The target was D,D-heptose 1,7-bisphosphate phosphatase from Bacteroidota.

Target sequence: MGLSNWGVNQEWTLFLDRDGVINERIFGGYVLRWEEFHFLPGVIDGLAYIEGKIGRIIVVTNQQCVALGKISREDVERIHDLMRAEIERQGGRVNAVYTAIERKGDRLSRRKPHASMALEAQRDFPEIDFAKSIMVGDTDTDLQFGQALGMRTVLIESEERVTVRADFRCKSLNTFLSAL

Starting minibinder sequence: MSEEDEEISAEAEALLSALERLRGSSDPDPAEKRELFLAEDEVILILYMVQQDAERRRRRRRAAQ

In silico complex, binder last:
Amino acid sequence: MGLSNWGVNQEWTLFLDRDGVINERIFGGYVLRWEEFHFLPGVIDGLAYIEGKIGRIIVVTNQQCVALGKISREDVERIHDLMRAEIERQGGRVNAVYTAIERKGDRLSRRKPHASMALEAQRDFPEIDFAKSIMVGDTDTDLQFGQALGMRTVLIESEERVTVRADFRCKSLNTFLSAL
Amino acid sequence: MSEEDEEISAEAEALLSALERLRGSSDPDPAEKRELFLAEDEVILILYMVQQDAERRRRRRRAAQ
């Protein structure tokens, strides 16, 4: 039995973490160049498969590497442009990417688990209803981000220690998207 | 940043400070605490958007020179 009881359709919005969900994480480091960005297995095909079955696909990502001076904002945006271009070339779609570039602990941080990036997405896409939204991530902060807004939450299992309860757990984004 | 942008930012920061004080002094239950954190996040977003609009205007002026 898939997740048909969630009733996912064109009214629904998929919020995706980037690292550990779309691309391979660099443990102890950051993706600083396009050549270091590697799609996880099945992600490209999964996003093409779900095209037309959900209304919006939004990426929300914490990228402290910008605040740390390891990469410019412009270069992170270029990586995201290339990511979206490859997804689109293969038949999928990402409607927008929101990036928090602040340091951990910044009082005015937009970093997950703060809801700021989702609130920004809702201003850009007024039809977003958080009760008809799904947050897919691999950390406690991803799950807390979704839960603060009443979203359904999906945990992509990894080596990361996670204590927050998710509504669904699986080994990959593709596995989750196939269950819709 | 324009004078109006500075005024909006100052008012938003004052509101953020007031929300933080309310959360800290009122001992809210979990639902009230969540609502206060969401309100704080909305104000943080406003501050961010004002800064981004000011940066876009500055970039356009430099490009036109």
């Amino acid at each position: 039995m898939g997740l048909s009881n969630w009733g996912v359709n064109q009214e629904w919005t998929l919020f995706l973490d980037r690292d550990g969900v779309i691309n391979e994480r660099i443990f102890g480091g950051y993706v600083l160049r396009w050549e270091e960005f590697h799609f996880l297995p099945g992600v490209i095909d999964g996003l093409a498969y779900i095209e037309g079955k959900i209304g919006r696909i939004i990426v929300v990502t914490n990228q402290q590497c910008v605040a740390l001076g390891k990469i410019s904002r412009e270069d992170v945006e270029r990586i995201h442009d290339l990511m979206r271009a490859e997804i689109e070339r293969q038949g999928g779609r990402v409607n927008a990417v929101y990036t928090a570039i602040e340091r951990k602990g910044d009082r005015l941080s937009r970093r997950k688990p703060h809801a700021s990036m989702a609130l920004e997405a809702q201003r850009d896409f007024p039809e977003i209803d958080f009760a008809k939204s799904i947050m897919v991530g691999d950390t406690d902060t991803d799950l807390q981000f979704g839960q603060a807004l009443g979203m359904r939450t999906v945990l992509i299992e990894s080596e990361e220690r996670v204590t927050v309860r998710a509504d669904f757990r699986c080994k990959s984004l593709n596995t989750f998207l196939s269950a819709l | 940043m324009s004078e109006e942008d500075e005024e909006i930012s100052a008012e938003a920061e004052a509101l953020l400070s007031a929300l933080e004080r309310l959360r800290g002094s009122s001992d809210p239950d979990p639902a009230e605490k969540r609502e206060l954190f969401l309100a704080e996040d909305e104000v943080i977003l406003i501050l961010y958007m004002v800064q981004q609009d000011a940066e876009r205007r500055r970039r356009r002026r430099r490009a036109a020179q």

Each structure and effect reported here came from computation rather than measurement.

## Round 1: L38D and Q52E

Incorporating L38D and Q52E into the starting design greatly reduced predicted affinity. On the binder's second helix, L38 had packed against target L149, and Q52 had hydrogen-bonded to target R73. The variant could not be placed reliably on the target, so its contacts were unknown. Glutamate could in principle pair with arginine, which made a charged aspartate beside nonpolar L149 the more likely liability.

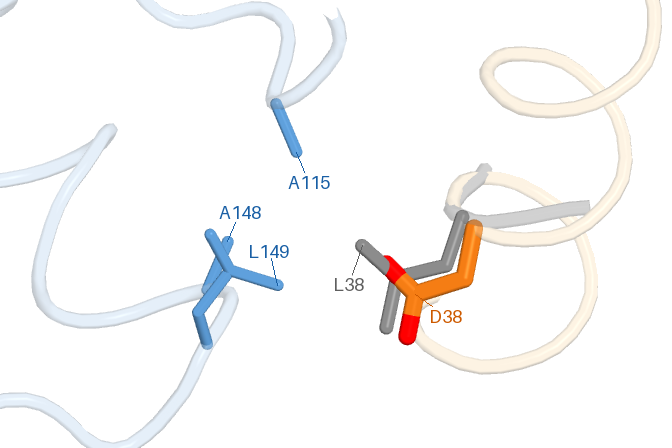
L38D laid onto the earlier design's pose near target A115, A148 and L149, with the old side chain gray, the new one orange and target residues blue. These views use one predicted model apiece and draw its polar contacts as dashes; the description keeps to bonds found in a majority of the models.

## Round 2: E42I and Y48W

Introducing E42I and Y48W brought a large decline in predicted binding. Binder E42 had formed a salt bridge with target R123, while Y48, farther along the second helix, had rested against target R110. No dependable complex emerged. Isoleucine could not supply the charge for the bridge, and the larger tryptophan ring may have fitted poorly beside R110.

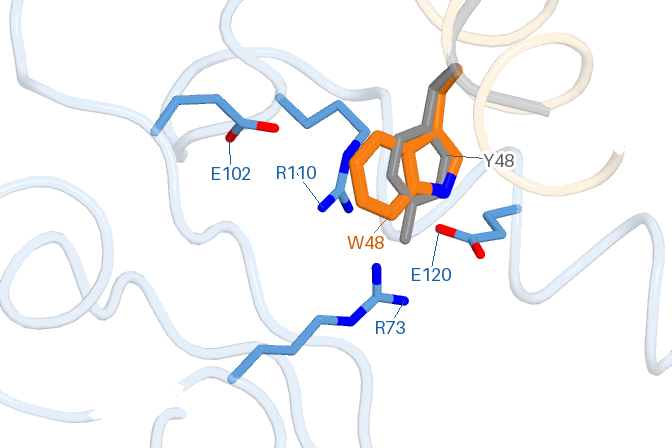
Y48W shown with target R73, E102, R110 and E120.

## Round 3: L16F and L38Q

Given L16F and L38Q, the variant was expected to fall short of the running best in binding the target. On the binder's first helix, F16 kept the leucine's packing against target R107 and also reached L108. Q38 still lay against target L149. Binder D41, E42 and I44 gained packing on target S116, L119 and R110, respectively, but the hydrogen bond from the D41 backbone to S116 disappeared. That loss, or a polar amide beside L149, may have outweighed the added packing.

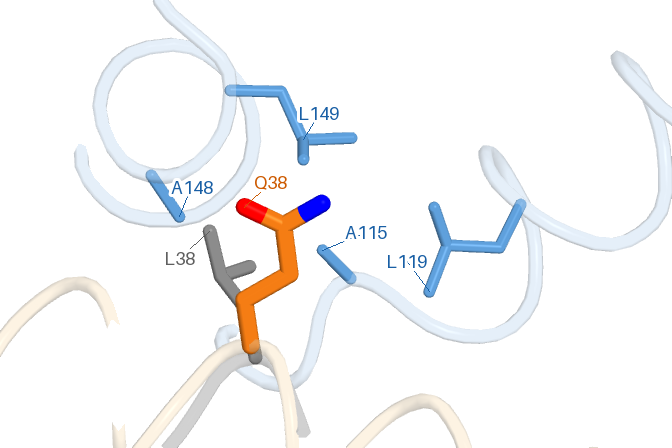
L38Q shown with target A115, L119, A148 and L149.

## Round 4: L16I and E20D

When L16I and E20D were tested, the prediction came out far behind the running best. Both first-helix residues had engaged target R107, L16 by packing and E20 through a salt bridge. Although the swaps were conservative, the variant had no well-defined binding position. Aspartate kept the charge but shortened its reach, and isoleucine branched closer to the backbone, suggesting that geometry mattered at this target loop.

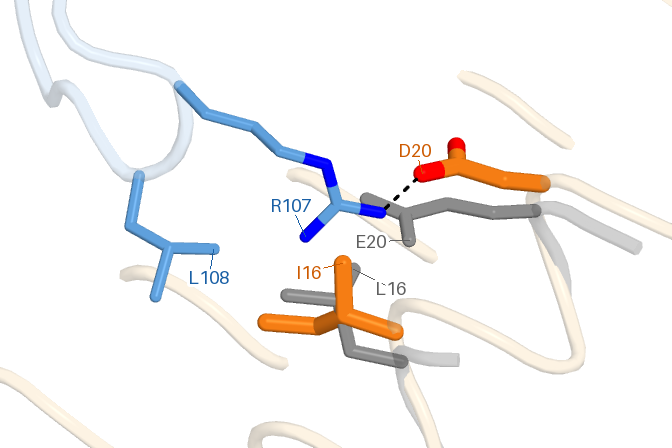
L16I and E20D shown with target R107 and L108.

## Round 5: E20T and D41L

With E20T and D41L, predicted affinity for the target worsened sharply. Binder D41, on the second helix, had packed against target H114 and hydrogen-bonded to it and to the A115 backbone, while its own backbone bonded to target S116. Leucine offered no side-chain hydrogen bonds to this polar site, and threonine could not replace the E20 salt bridge to target R107. Either loss might explain why the complex became uncertain.

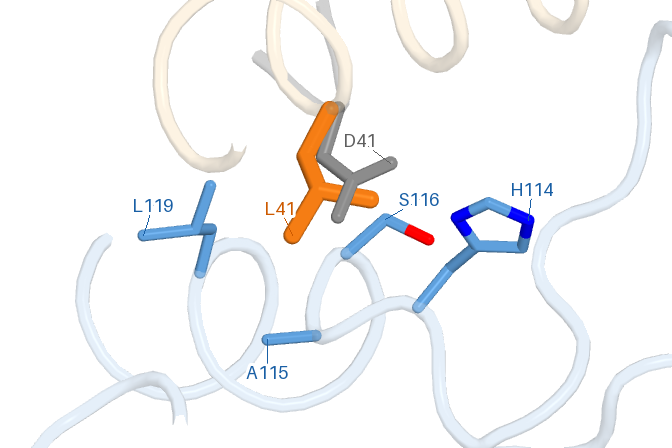
D41L shown with target H114, A115, S116 and L119.

## Round 6: E20W and M49E

Under E20W and M49E, modelled binding to the target was much worse. Tryptophan put a bulky, neutral ring in place of the acid that had paired with target R107. On the binder's second helix, M49 had packed against target R123. Glutamate might have paired with that arginine, but it also brought negative charge near target E120. With no reliable arrangement of the chains, these possibilities remained unresolved.

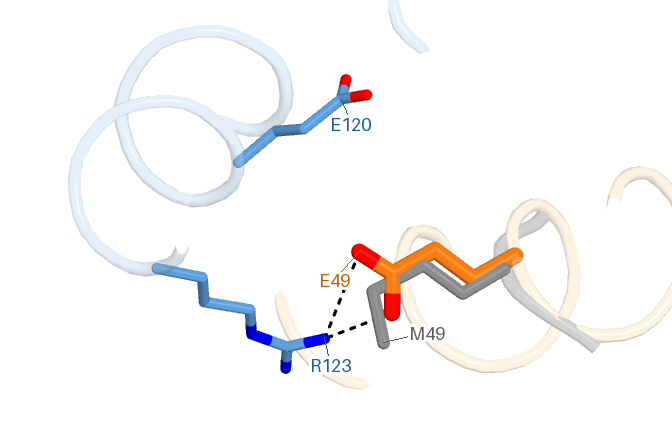
M49E shown with target E120 and R123.

## Round 7: E20L and L38R

Incorporating E20L and L38R lowered predicted affinity substantially. The binder lost its charged partner for target R107, and a long, positive side chain replaced the leucine against target L149. The variant could not be positioned with confidence. Acidic, neutral polar and basic replacements for L38 had now all accompanied declines, consistent with a nonpolar preference, although each had come with another swap.

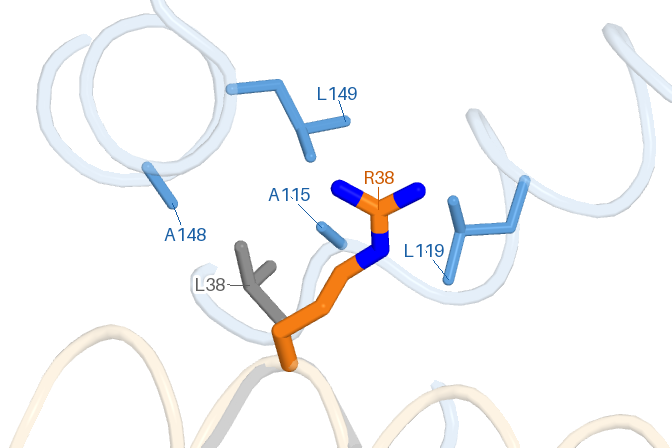
L38R shown with target A115, L119, A148 and L149.

## Round 8: Y48K and M49A

Introducing Y48K and M49A produced a steep decline in computed binding. These neighboring binder residues had packed against target R110 and R123, respectively, and no credible complex formed without them. Lysine may have been repelled by R110, while alanine was probably too short to cover the nonpolar stem of R123.

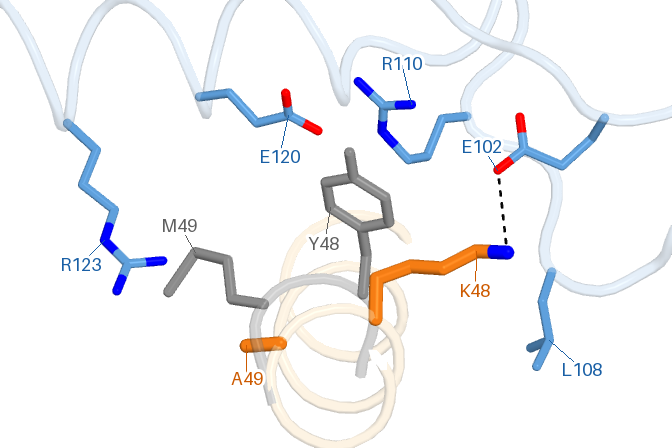
Y48K and M49A shown with target E102, L108, R110, E120 and R123.

## Round 9: E20W and D41L

Given E20W and D41L, the variant was expected to bind far less well than the running best. Each swap had appeared before with a different partner, and the binder's placement was again uncertain. Together they removed the acid facing target R107 and the polar side chain at target H114 and A115. Hydrophobic bulk appeared to be a poor substitute at one or both sites.

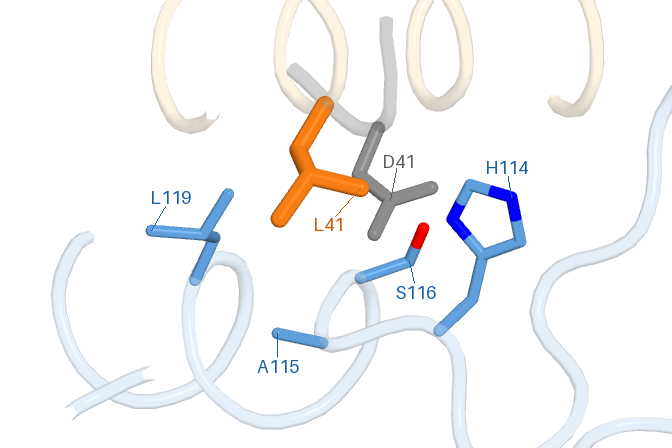
D41L shown with target H114, A115, S116 and L119.

## Round 10: L16K and E20M

When L16K and E20M were tested, predicted binding came out well behind the running best. The binder's first helix had met target R107 with a nonpolar side chain and a negative one, but now presented a positive and a neutral one. No trustworthy complex resulted, plausibly because repulsion replaced attraction.

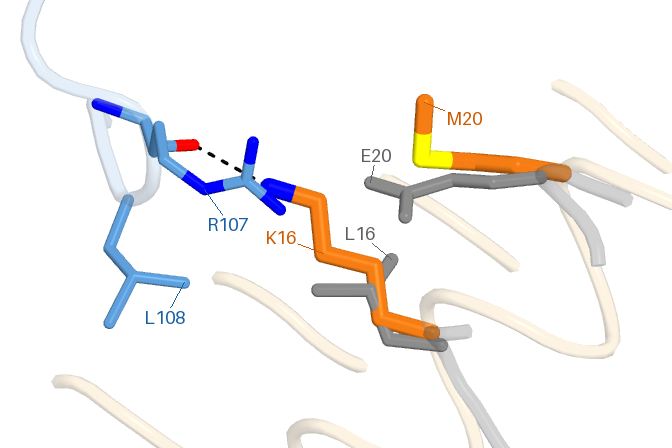
L16K and E20M shown with target R107 and L108.

## Round 11: E35R and M49Q

With E35R and M49Q, computed affinity worsened greatly. Binder E35, on the second helix, had made no consistent target contact, whereas M49 had packed against target R123. The variant lacked a dependable binding position. Glutamine was similar in length to methionine but more polar, so nonpolar packing may have mattered at position 49. An indirect effect of the charge reversal at position 35 was also possible.

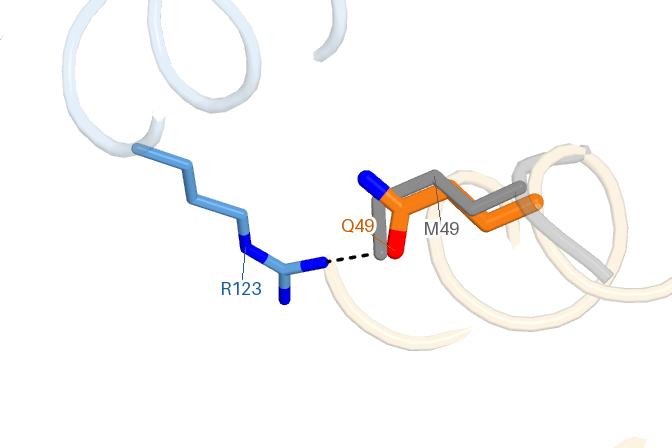
M49Q shown with target R123.

## Round 12: I44Q and L45V

Under I44Q and L45V, predicted binding was far worse. In the middle of the binder's second helix, I44 had packed against target L108, and L45 against target L119 and E120. Glutamine made the first site polar, while valine shortened the second side chain and was less suited to a helix. Weaker hydrophobic packing could explain why no convincing complex was found.

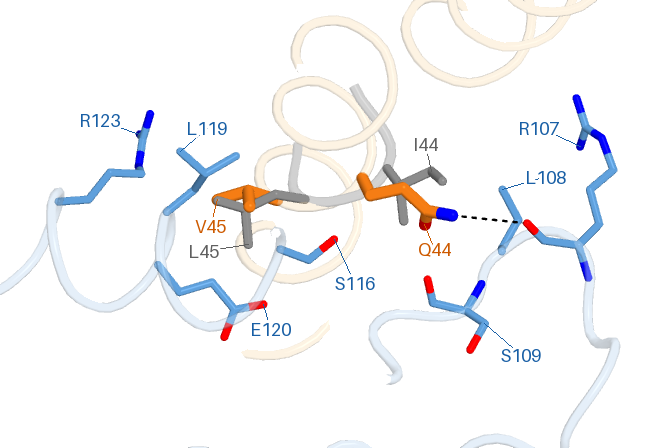
I44Q and L45V shown with target R107, L108, S109, S116, L119, E120 and R123.

## Round 13: D41S and E42L

Incorporating D41S and E42L reduced predicted affinity. Binder S41 retained hydrogen bonds to the target's A115 backbone and S116 and packed on A115, but lacked the aspartate's contacts with H114. Binder L42 packed against target L119 in place of the salt bridge to R123, and I44 gained packing on target R110. The new packing apparently did not offset the lost polar contacts, though the two swaps could not be judged separately.

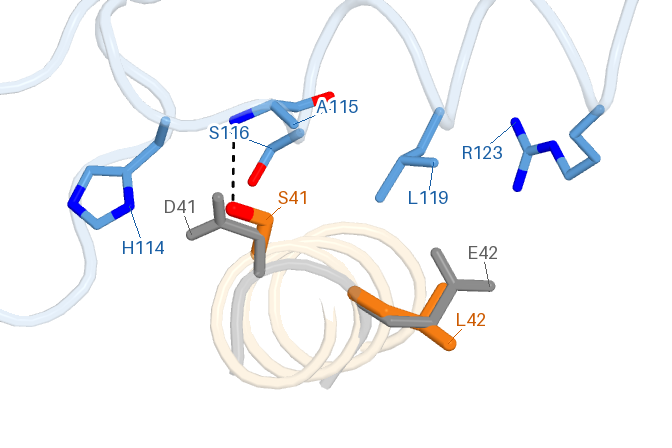
D41S and E42L shown with target H114, A115, S116, L119 and R123.

## Round 14: R34N and L47A

Introducing R34N and L47A gave an improvement in predicted binding, and this variant replaced the starting design as the running best. On the binder's second helix, R34 had packed against target A148, whereas the shorter N34 hydrogen-bonded to that residue's backbone. A47 gave up the leucine's contact with target L108, but first-helix A12 and E13 now packed there, and E13 also met target R107. Removing bulk may have let the first helix settle against this loop. The gain could have come from that adjustment, the new hydrogen bond or both.

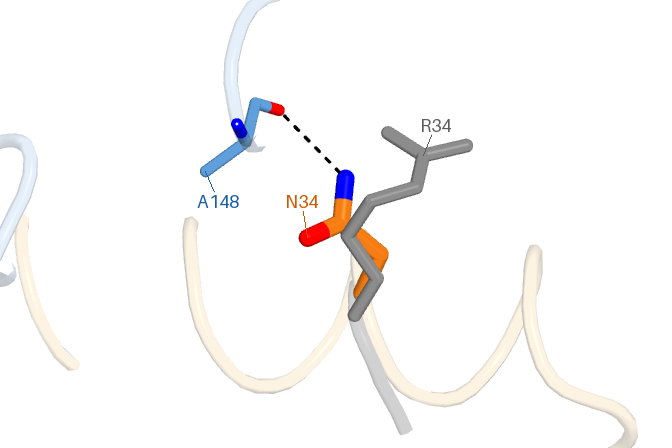
R34N shown with target A148.

## Round 15: E13A and L45V

Given E13A and L45V, the variant was expected to fall far short of the new running best. Binder A13 only grazed target R107 and L108, against which the glutamate had packed. Binder V45 kept contact with target E120 but exchanged L119 for S116, and the D41 backbone lost its hydrogen bond to S116. Both shorter side chains thus gave up packing on target leucines, a plausible cause of the decline.

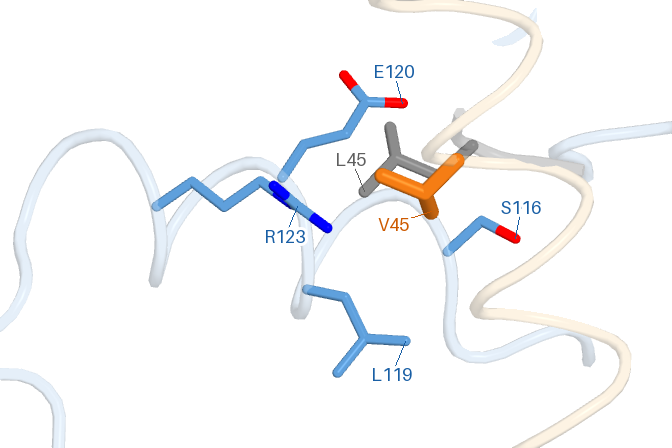
L45V shown with target S116, L119, E120 and R123.

## Round 16: E20I and N34A

When E20I and N34A were tested, the prediction came out far behind the running best. Isoleucine could not form binder E20's salt bridge to target R107, and alanine lacked the amide with which N34 could bond to the target's A148 backbone. The binder's position became uncertain. As in every round that replaced E20, a second swap prevented a firm attribution.

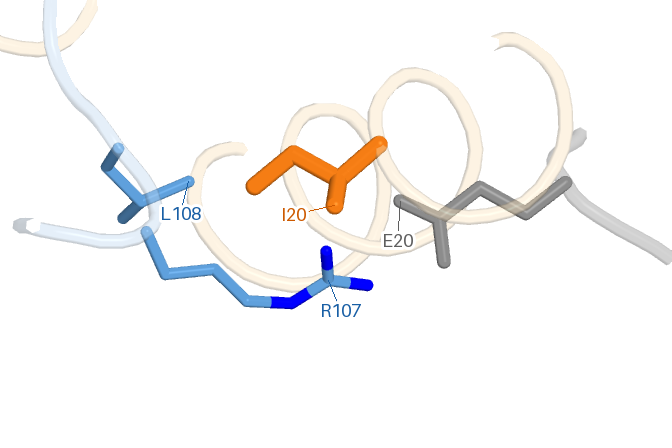
E20I laid onto the earlier design's pose near target R107 and L108.

## Round 17: S17A and D41S

With S17A and D41S, predicted affinity improved, and both swaps were kept. Binder S17 had hydrogen-bonded to target R107, which A17 scarcely reached, although alanine may have stabilized the first helix. Binder S41 preserved the aspartate's contacts with target H114, A115 and S116, and binder F37 gained packing on target P113, H114 and A148. A smaller side chain at position 41 may have allowed this closer fit. However, D41S had accompanied a decline in round 13, where the E42 salt bridge was lost and R34N, L47A and S17A were absent, so any benefit probably depended on context.

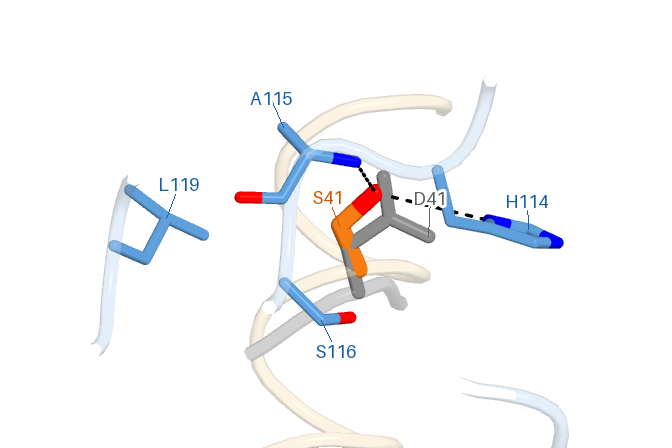
D41S shown with target H114, A115, S116 and L119.

## The final design and the target's preferences

The best design overall carried S17A, R34N, D41S and L47A. It had a confidently modelled interface and was predicted to bind far better than the starting design.

Final sequence: MSEEDEEISAEAEALLAALERLRGSSDPDPAEKNELFLAESEVILIAYMVQQDAERRRRRRRAAQ

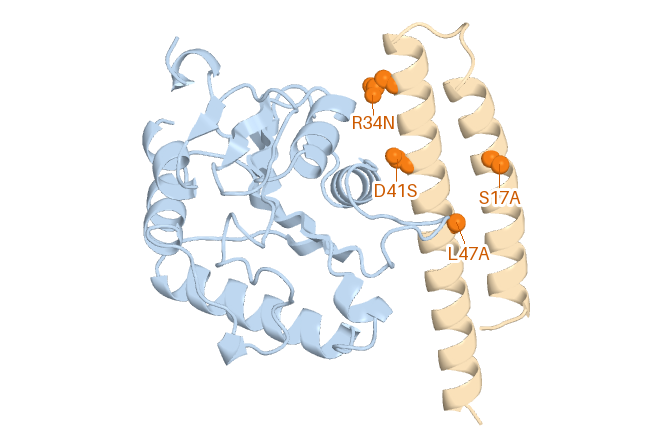
The whole final complex, with the target pale blue, the binder pale orange and side chains that differ from the start as orange spheres.

Because all swaps came in pairs, preferences at single positions remained inferences. The binder's second helix carried most of the interface. There the predictions favored nonpolar side chains: F37 against target P113, H114 and A148; L38 against A148 and L149; I44 against L108 through R110 and H114; L45 against L119 and E120; and M49 against R123. They also favored tyrosine at binder position 48 beside target R110, and glutamate at 42 to pair with R123. Compact polar side chains suited the hydrogen-bonding sites, with binder N34 at the target's A148 backbone and S41 at H114 through S116.

On the first helix, the predictions favored binder A12, E13 and L16 packing against the target's R107–L108 loop, with alanine at 17 and at second-helix position 47. They also supported retaining E20, since every replacement accompanied a large decline, although its salt bridge was not among the final contacts. They disfavored polar or charged replacements at binder positions 38, 44 and 49, shorter side chains at 13 and 45, hydrophobic replacements at 41 and 42, and lysine facing the target's arginines.